User: The target is the DUF2591 domain-containing protein from Rhizobium, and the binder is a nanobody; both chains are numbered sequentially from their first residue.
Target sequence: MNIVDVIKDLNSANEGTRVLDEQLAQLLGWARRTKSLSDVSKGEKKAKEPWHSGDSPDPRKVPFYTSNLGHAFQFAEELCPRARLGSSWEDRRGSARINDDRYVQAATPQIALCIAALMTAMRGGLFSQPSS
Starting nanobody: QVQLQESGGGVVGPGGSLRLACAFSGRDIVVVRLAWFRQTPGEERDFVAAIRLVGGRTSYGDFVEGRFTITRDNAKNTVNLQMNFLKPEDTADYYCAAQSPDSSGDEFDYWGQGTQVTVSS
Every structure and every verdict on binding discussed here comes out of a computer model; none has been measured. Take the starting nanobody as the reference. In the first variant, two CDR1 substitutions come together: Val30 to Leu and Val32 to Ile. Both keep the side chains greasy but make them larger. What happens?

Expert: Predicted binding is greatly reduced, so the reference stays as it is. In the reference, the binder's Val30 rests against the target's Ile3 and Phe127, while Val32 sits against Leu27 and Gly29. With Leu30 and Ile32, the model no longer settles on a placement it trusts, so there are no new contacts to read. The added bulk may not fit, but the pair can't show which residue matters more.

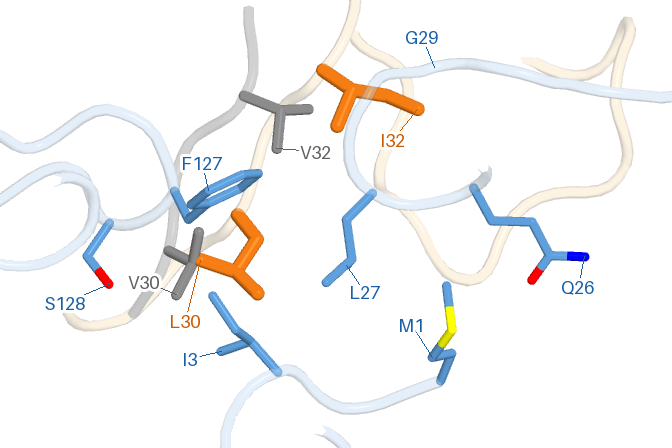
Close-up of Val30 to Leu and Val32 to Ile, with the old side chains in gray, the new ones in orange, and target residues including Ile3, Leu27, Gly29 and Phe127 in blue. Each close-up shows one of several predicted models, with close polar atoms joined by dashes; the text follows the consensus of the predictions, so the two can differ.

User: Now CDR2, going smaller at one position and larger at its neighbor: Val54 to Ala with Gly55 to Thr. Does the interface tolerate it?

Expert: No, predicted binding is greatly reduced, and neither substitution is kept. The binder's Val54 touches a broad patch of the target: Leu28, Glu78, Leu79, Leu126 and Phe127. Gly55 only grazes Glu78. The variant has no reliable modelled pose. Alanine offers less nonpolar surface to that mostly greasy patch, which probably hurts, though threonine at 55 could share the blame.

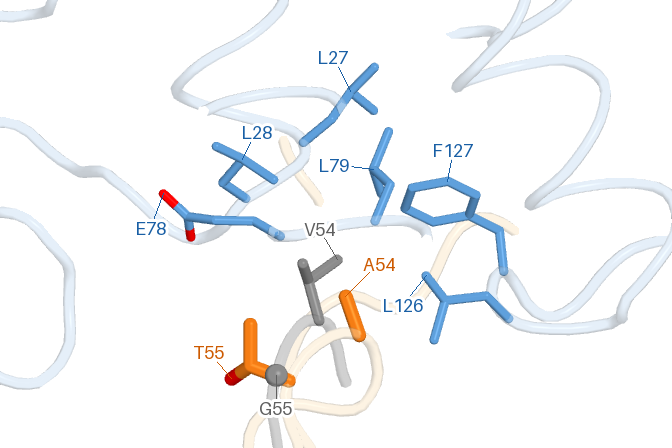
Close-up of Val54 to Ala and Gly55 to Thr, laid onto the earlier design's pose, with target residues Leu28, Glu78, Leu79, Leu126 and Phe127.

User: Next is a light touch in CDR3: Ser100 to Thr, which adds one methyl group and keeps the hydroxyl. What does that do?

Expert: Predicted binding is essentially unchanged, and the reference keeps Ser100. Neither serine nor threonine makes a lasting contact with the target here. A few contacts fade elsewhere: Phe24 against the target's Ser128, Asp102 against Met1, and a hydrogen bond from the Arg72 side chain to the backbone of Leu126. Those losses don't translate into a different verdict, and the contacts don't say why.

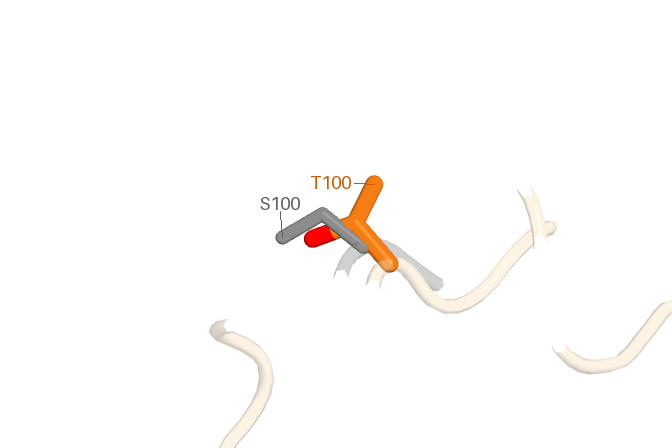
Close-up of Ser100 to Thr, where no target residue is near enough to be drawn.

User: Back in CDR1, Asp28 to Met swaps a negative charge for a long, flexible, nonpolar side chain. Better or worse?

Expert: Worse: predicted binding is reduced, so Asp28 stays. Asp28 has no steady contact with the target, so no obvious interaction is being removed. Yet with Met28 the modelled placement becomes unreliable. The contacts leave this result unexplained. It is a reminder that a residue can matter to a prediction without visibly touching the partner.

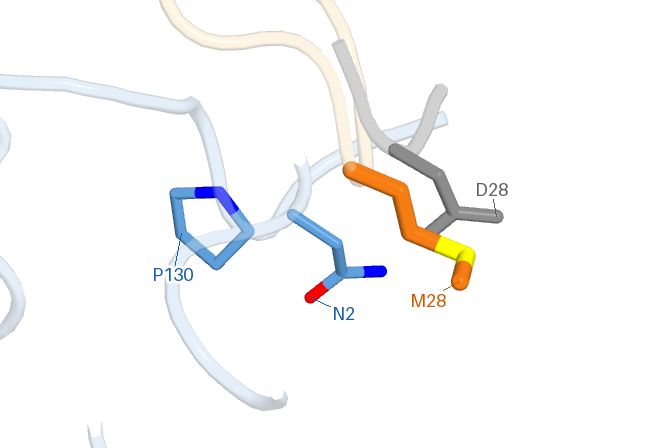
Close-up of Asp28 to Met, with target residues Asn2 and Pro130.

User: Arg33 to Glu, also in CDR1, reverses a charge outright. Both chains have an arginine numbered 33, so what is the binder's one doing?

Expert: Predicted binding falls sharply with this substitution, and the binder keeps its arginine. Its Arg33 side chain hydrogen-bonds to the backbone of the target's Gly29 and Gly54 and lies against Gly54. It also sits near the target's own Arg33, a like charge that should be somewhat unfavorable. Glutamate might seem to cure that, but the model finds no dependable pose for it. One plausible reason is that a negative side chain is poorly suited to a site that also contains the target's Asp55.

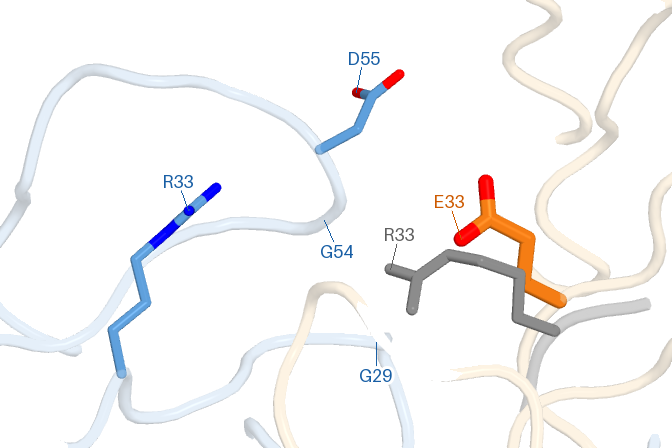
Close-up of the binder's Arg33 to Glu, with target residues Gly29, Arg33, Gly54 and Asp55.

User: Consider position 30 alone: Val30 to Thr. The two side chains are similar in size, but threonine carries a hydroxyl. Does polarity help or hurt beside Ile3 and Phe127?

Expert: It helps. Predicted binding is improved, and Thr30 is carried forward in the new reference. Thr30 still touches Phe127, now meets Asn2, and its side chain hydrogen-bonds to the backbone of Ile3. The likely gain is a polar interaction at little cost in size. Nearby, Arg52 takes over from the binder's Arg33 the hydrogen bonds to the backbone of Gly29 and Gly54, along with the contact against Gly54.

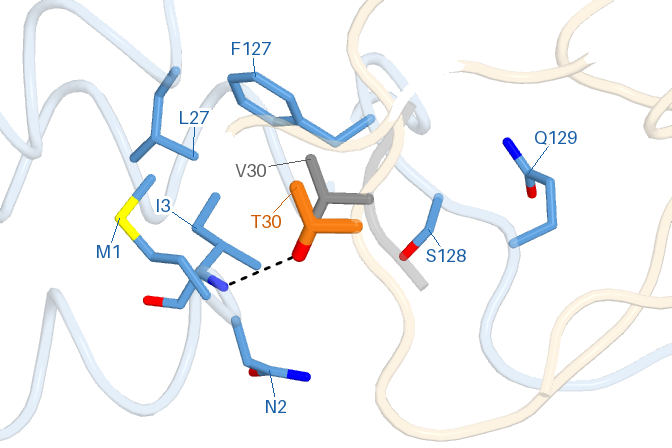
Close-up of Val30 to Thr, with target residues including Asn2, Ile3 and Phe127.

User: With Thr30 in place, take Leu53 to Met in CDR2, one nonpolar side chain for another. Is the shape important?

Expert: Apparently not much: predicted binding is about the same, and Leu53 remains in the reference. Leucine rests against the target's Leu126 and Phe127, whereas methionine only brushes Leu126. Despite the thinner contact, the verdict hardly moves. That suggests this position tolerates some change among nonpolar side chains.

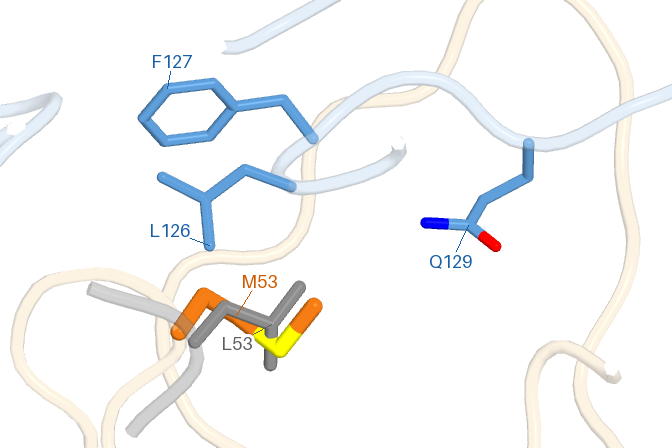
Close-up of Leu53 to Met, with target residues Leu126, Phe127 and Gln129.

User: Return to position 30 with something much bigger. Thr30 to Tyr keeps a hydroxyl but adds an aromatic ring, and Phe127 is close by. Could the ring pay off?

Expert: Predicted binding is greatly reduced, so Thr30 stays. Threonine's contacts with Asn2 and Phe127, and its hydrogen bond to the Ile3 backbone, have no trustworthy counterpart in the tyrosine model. The probable problem is size: an aromatic neighbor doesn't guarantee room for another ring.

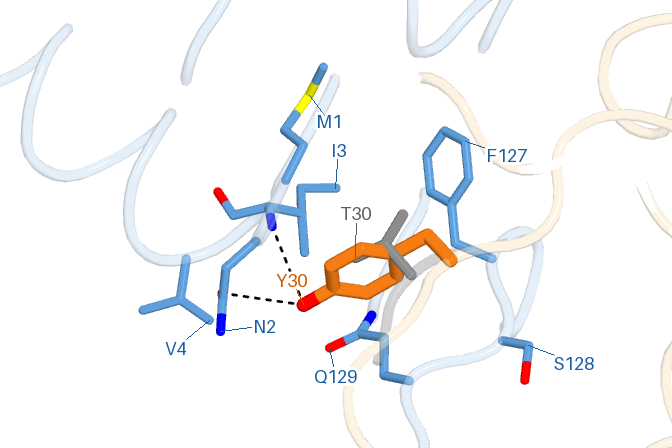
Close-up of Thr30 to Tyr, with target residues including Asn2, Ile3 and Phe127.

User: What about Thr30 to Met, which is nonpolar and slimmer than tyrosine?

Expert: This variant also suffers a large drop in predicted binding, and Thr30 is retained. Here the pose can be read: Met30 touches Ile3, Leu27 and Phe127, but the hydrogen bond to the Ile3 backbone is gone. Around it, the binder's Arg33 loses its salt bridge with Asp55, while Arg57 gains one. Arg52 gives up its backbone hydrogen bonds to Gly29 and Gly54 and forms a salt bridge with Glu78. More greasy contact evidently doesn't make up for the lost polar bond and the rearrangement.

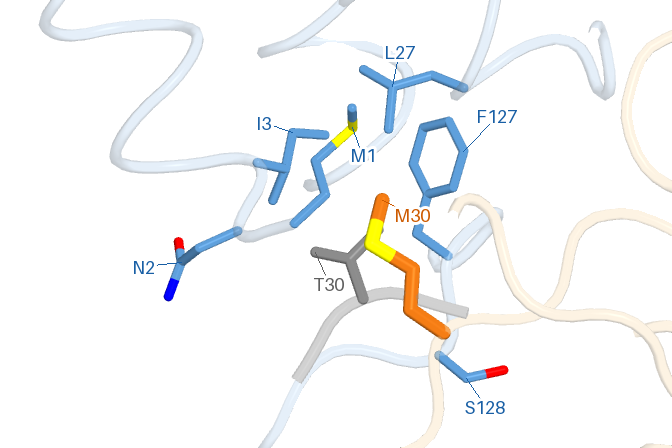
Close-up of Thr30 to Met, with target residues including Asn2, Ile3, Leu27 and Phe127.

User: If a polar group helps at position 30, perhaps it helps two residues along. Val32 to Asn tests that. How does it fare?

Expert: Predicted binding is much reduced, and Val32 is kept. In the current reference, Val32 sits against the target's Leu27. Asparagine leaves the model without a pose to rely on. The likely reason is that a polar amide is a poor partner for leucine. What suits position 30 doesn't carry over to position 32.

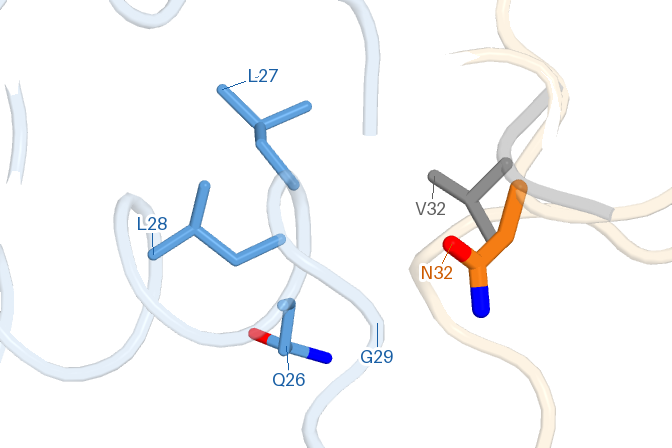
Close-up of Val32 to Asn, laid onto the earlier design's pose, with target residues Gln26, Leu27, Leu28 and Gly29.

User: Thr30 to Ser is a subtler test: the hydroxyl stays and only a methyl group goes. Is the hydroxyl enough?

Expert: Not according to the prediction, which shows binding greatly reduced; threonine stays. With Ser30, the model can't place the binder confidently, so the fate of the bond to Ile3 is unknown. Threonine's methyl probably matters too, perhaps through contact with Phe127. The size of the drop is still surprising for so small a substitution.

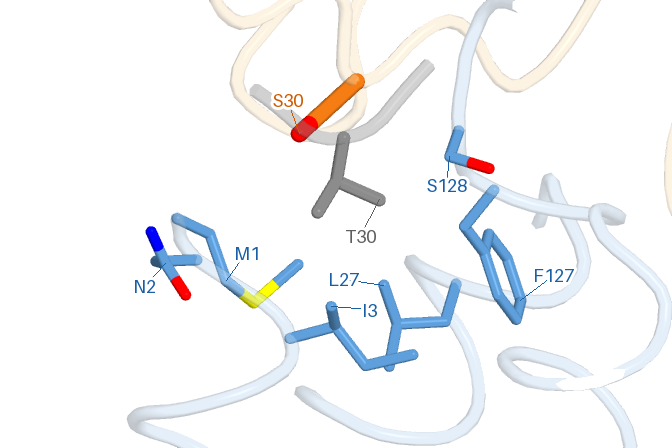
Close-up of Thr30 to Ser, with target residues including Asn2, Ile3 and Phe127.

User: Now a pair spanning two loops: Arg52 to Trp in CDR2 and Gln99 to Arg in CDR3. The first gives up a positive charge that forms a salt bridge with the target's Asp55; the second adds one elsewhere. What is the net effect?

Expert: Predicted binding is greatly improved, and both substitutions enter the new reference. Arg52 had been hydrogen-bonding to the backbone of Gly29 and Gly54, lying against Gly54 and pairing with Asp55. Trp52 covers Gly29, Gly54 and Asp55, and hydrogen-bonds to Asp55. Arg99 makes only a glancing contact with Ala31, where Gln99 had no steady contact. Tryptophan's broad surface may suit the flat glycines, but the two substitutions were not separated, so the credit is shared.

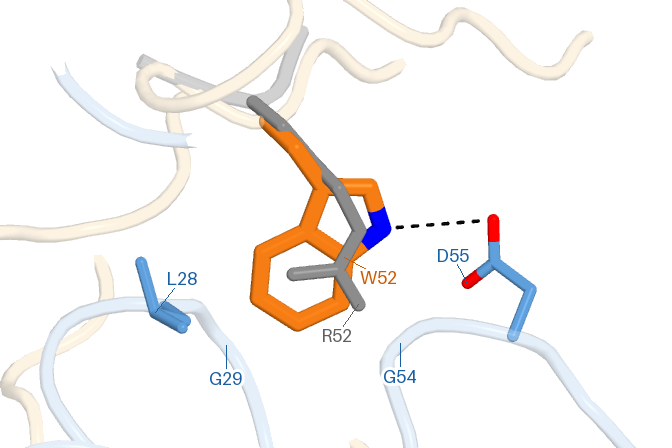
Close-up of Arg52 to Trp, with target residues Leu28, Gly29, Gly54 and Asp55.

User: Another pair: Ser59 to Arg in CDR2, which puts more positive charge near Asp55, and Pro101 to Ile in CDR3. Does the extra charge help?

Expert: Predicted binding is greatly reduced, so Ser59 and Pro101 remain. Arg59 does form a salt bridge with Asp55, where Ser59 only skimmed it. But the binder's Arg33 loses its own salt bridge there, Trp52 loses its hydrogen bond to Asp55, and Val54 loses contact with Glu78. Ile101 still touches Met1, Gln26 and Leu27, as proline did. Arg59 may simply compete for an acid already in use, though proline's loss could also contribute.

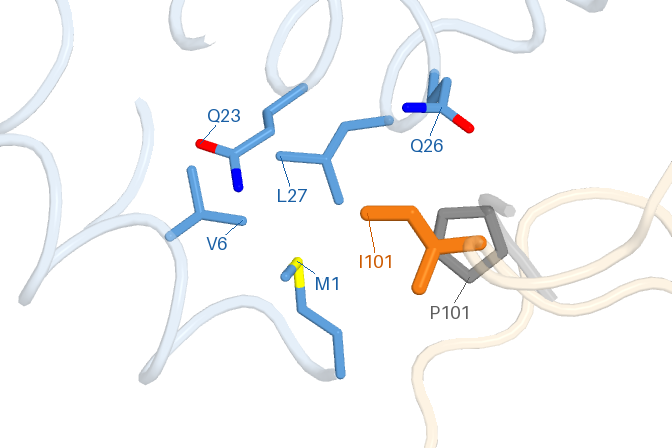
Close-up of Pro101 to Ile, with target residues including Met1, Gln26 and Leu27.

User: Then consider Ile29 to Leu in CDR1 together with Arg57 to Ile in CDR2. In the reference, Ile29 grazes the target's Ser128 and Arg57 grazes Asp55. Can such light contacts be traded away?

Expert: Not as a pair: predicted binding is greatly reduced, and both original residues stay. No reliable pose emerges. Replacing Arg57 removes a positive charge near Asp55, a plausible cost, but the Ile29 substitution could matter as well.

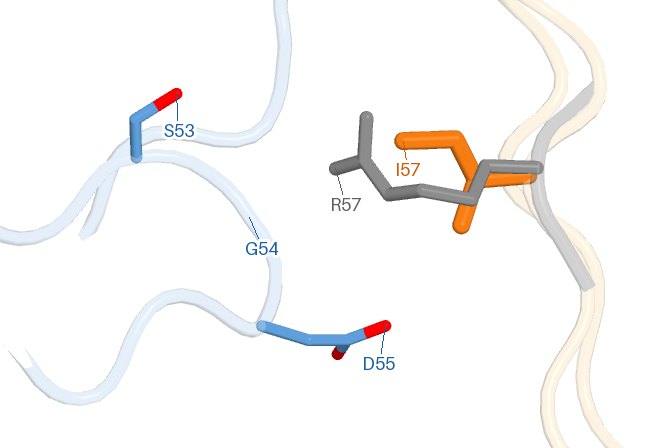
Close-up of Arg57 to Ile, laid onto the earlier design's pose, with target residues Ser53, Gly54 and Asp55.

User: Glutamate reversed the charge at the binder's position 33. Arg33 to Gln merely removes it and stays polar. Is that gentler?

Expert: Predicted binding is still reduced, though less severely than with glutamate in the earlier reference. Arginine is kept. It forms a salt bridge with Asp55, while Gln33 has no steady contact with the target. Losing the charge is the simplest explanation, since a neutral side chain can't replace that attraction.

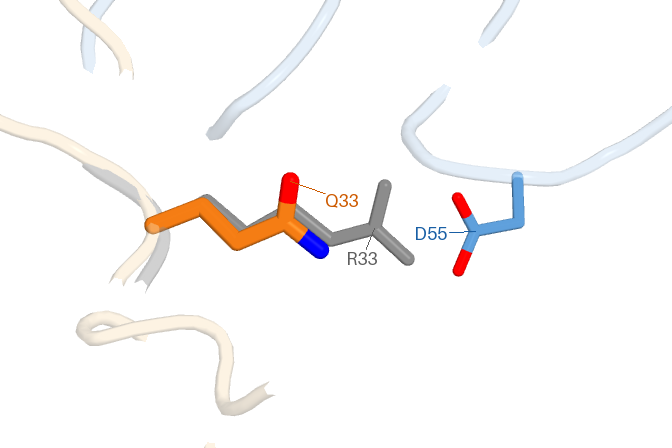
Close-up of the binder's Arg33 to Gln, with target residue Asp55.

User: One more question about position 30: Thr30 to Ala is small and has no hydroxyl. What is left?

Expert: Very little, and predicted binding is greatly reduced; Thr30 stays. Ala30 touches Ile3 but loses the hydrogen bond to its backbone, as well as the contacts with Asn2 and Phe127. Alanine is probably too small and lacks the polar group that threonine supplies.

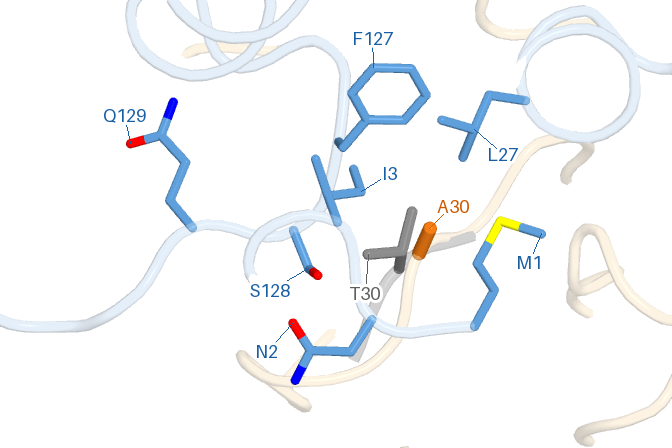
Close-up of Thr30 to Ala, with target residues including Asn2, Ile3 and Phe127.

User: Finally for CDR3, Asp106 to Gly deletes a side chain that forms a salt bridge with the target's Arg33. Surely that contact counts?

Expert: Less than it seems: predicted binding is improved, and Gly106 joins the reference. The salt bridge disappears, as does a backbone-to-backbone hydrogen bond between Gly105 and the target's Arg32. In exchange, Arg57 forms a salt bridge with Asp55, and Arg99 now lies against Gly29 and hydrogen-bonds to its backbone. Those gains may outweigh the losses, but the contacts alone can't prove it.

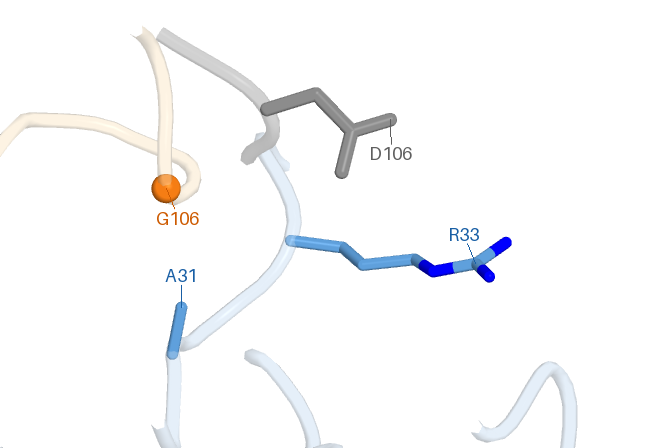
Close-up of Asp106 to Gly, with target residues Ala31 and Arg33.

User: Which design is best overall, and what does this target want from a binder?

Expert: The best is the last reference, which carries Thr30, Trp52, Arg99 and Gly106. Its predicted binding is greatly improved over the starting nanobody.
Final design: QVQLQESGGGVVGPGGSLRLACAFSGRDITVVRLAWFRQTPGEERDFVAAIWLVGGRTSYGDFVEGRFTITRDNAKNTVNLQMNFLKPEDTADYYCAARSPDSSGGEFDYWGQGTQVTVSS

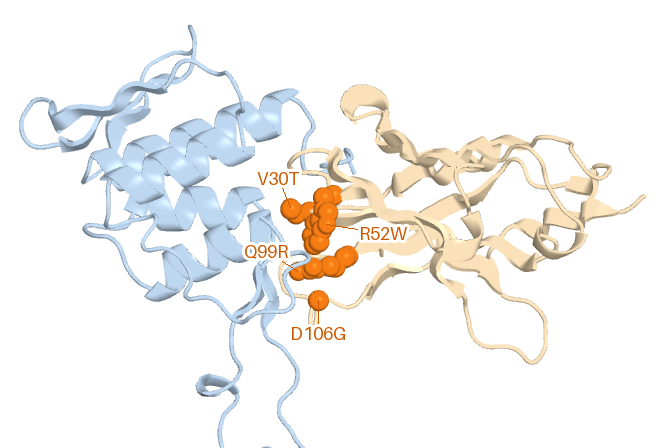
The whole final complex, with the target in pale blue, the binder in pale orange, and side chains that differ from the start as orange spheres.

The predictions favor a compact CDR1 contact. Position 30 wants threonine: valine is weaker, and serine, alanine, methionine and tyrosine are all much worse, so both the hydroxyl and the modest size seem to count. Position 32 wants a nonpolar side chain against Leu27; asparagine fails there, while the larger isoleucine was tried only alongside Leu30. Position 33 wants arginine facing Asp55, with neutral glutamine worse and negative glutamate worse still.

In CDR2, Trp52 covers Gly29, Gly54 and Asp55, though its benefit was seen only together with Arg99. Val54 fills a largely greasy patch, and its smaller replacement failed in a pair. Leu53 has some freedom. Arg57 pairs with Asp55, but its loss was also tested only in company. Adding yet another arginine near that acid, at position 59, is not favored on present evidence, again with a second substitution clouding the picture.

In CDR3, Arg99 reaches the backbone of Gly29 and Trp30, Pro101 sits against Met1, Gln26 and Leu27, and Asp102 holds Met1. At position 106, glycine is preferred to aspartate, so a visible salt bridge isn't always worth keeping. Avoid bulk at position 30, polarity at 32 and lost positive charge at 33, and judge any new contact by what it displaces.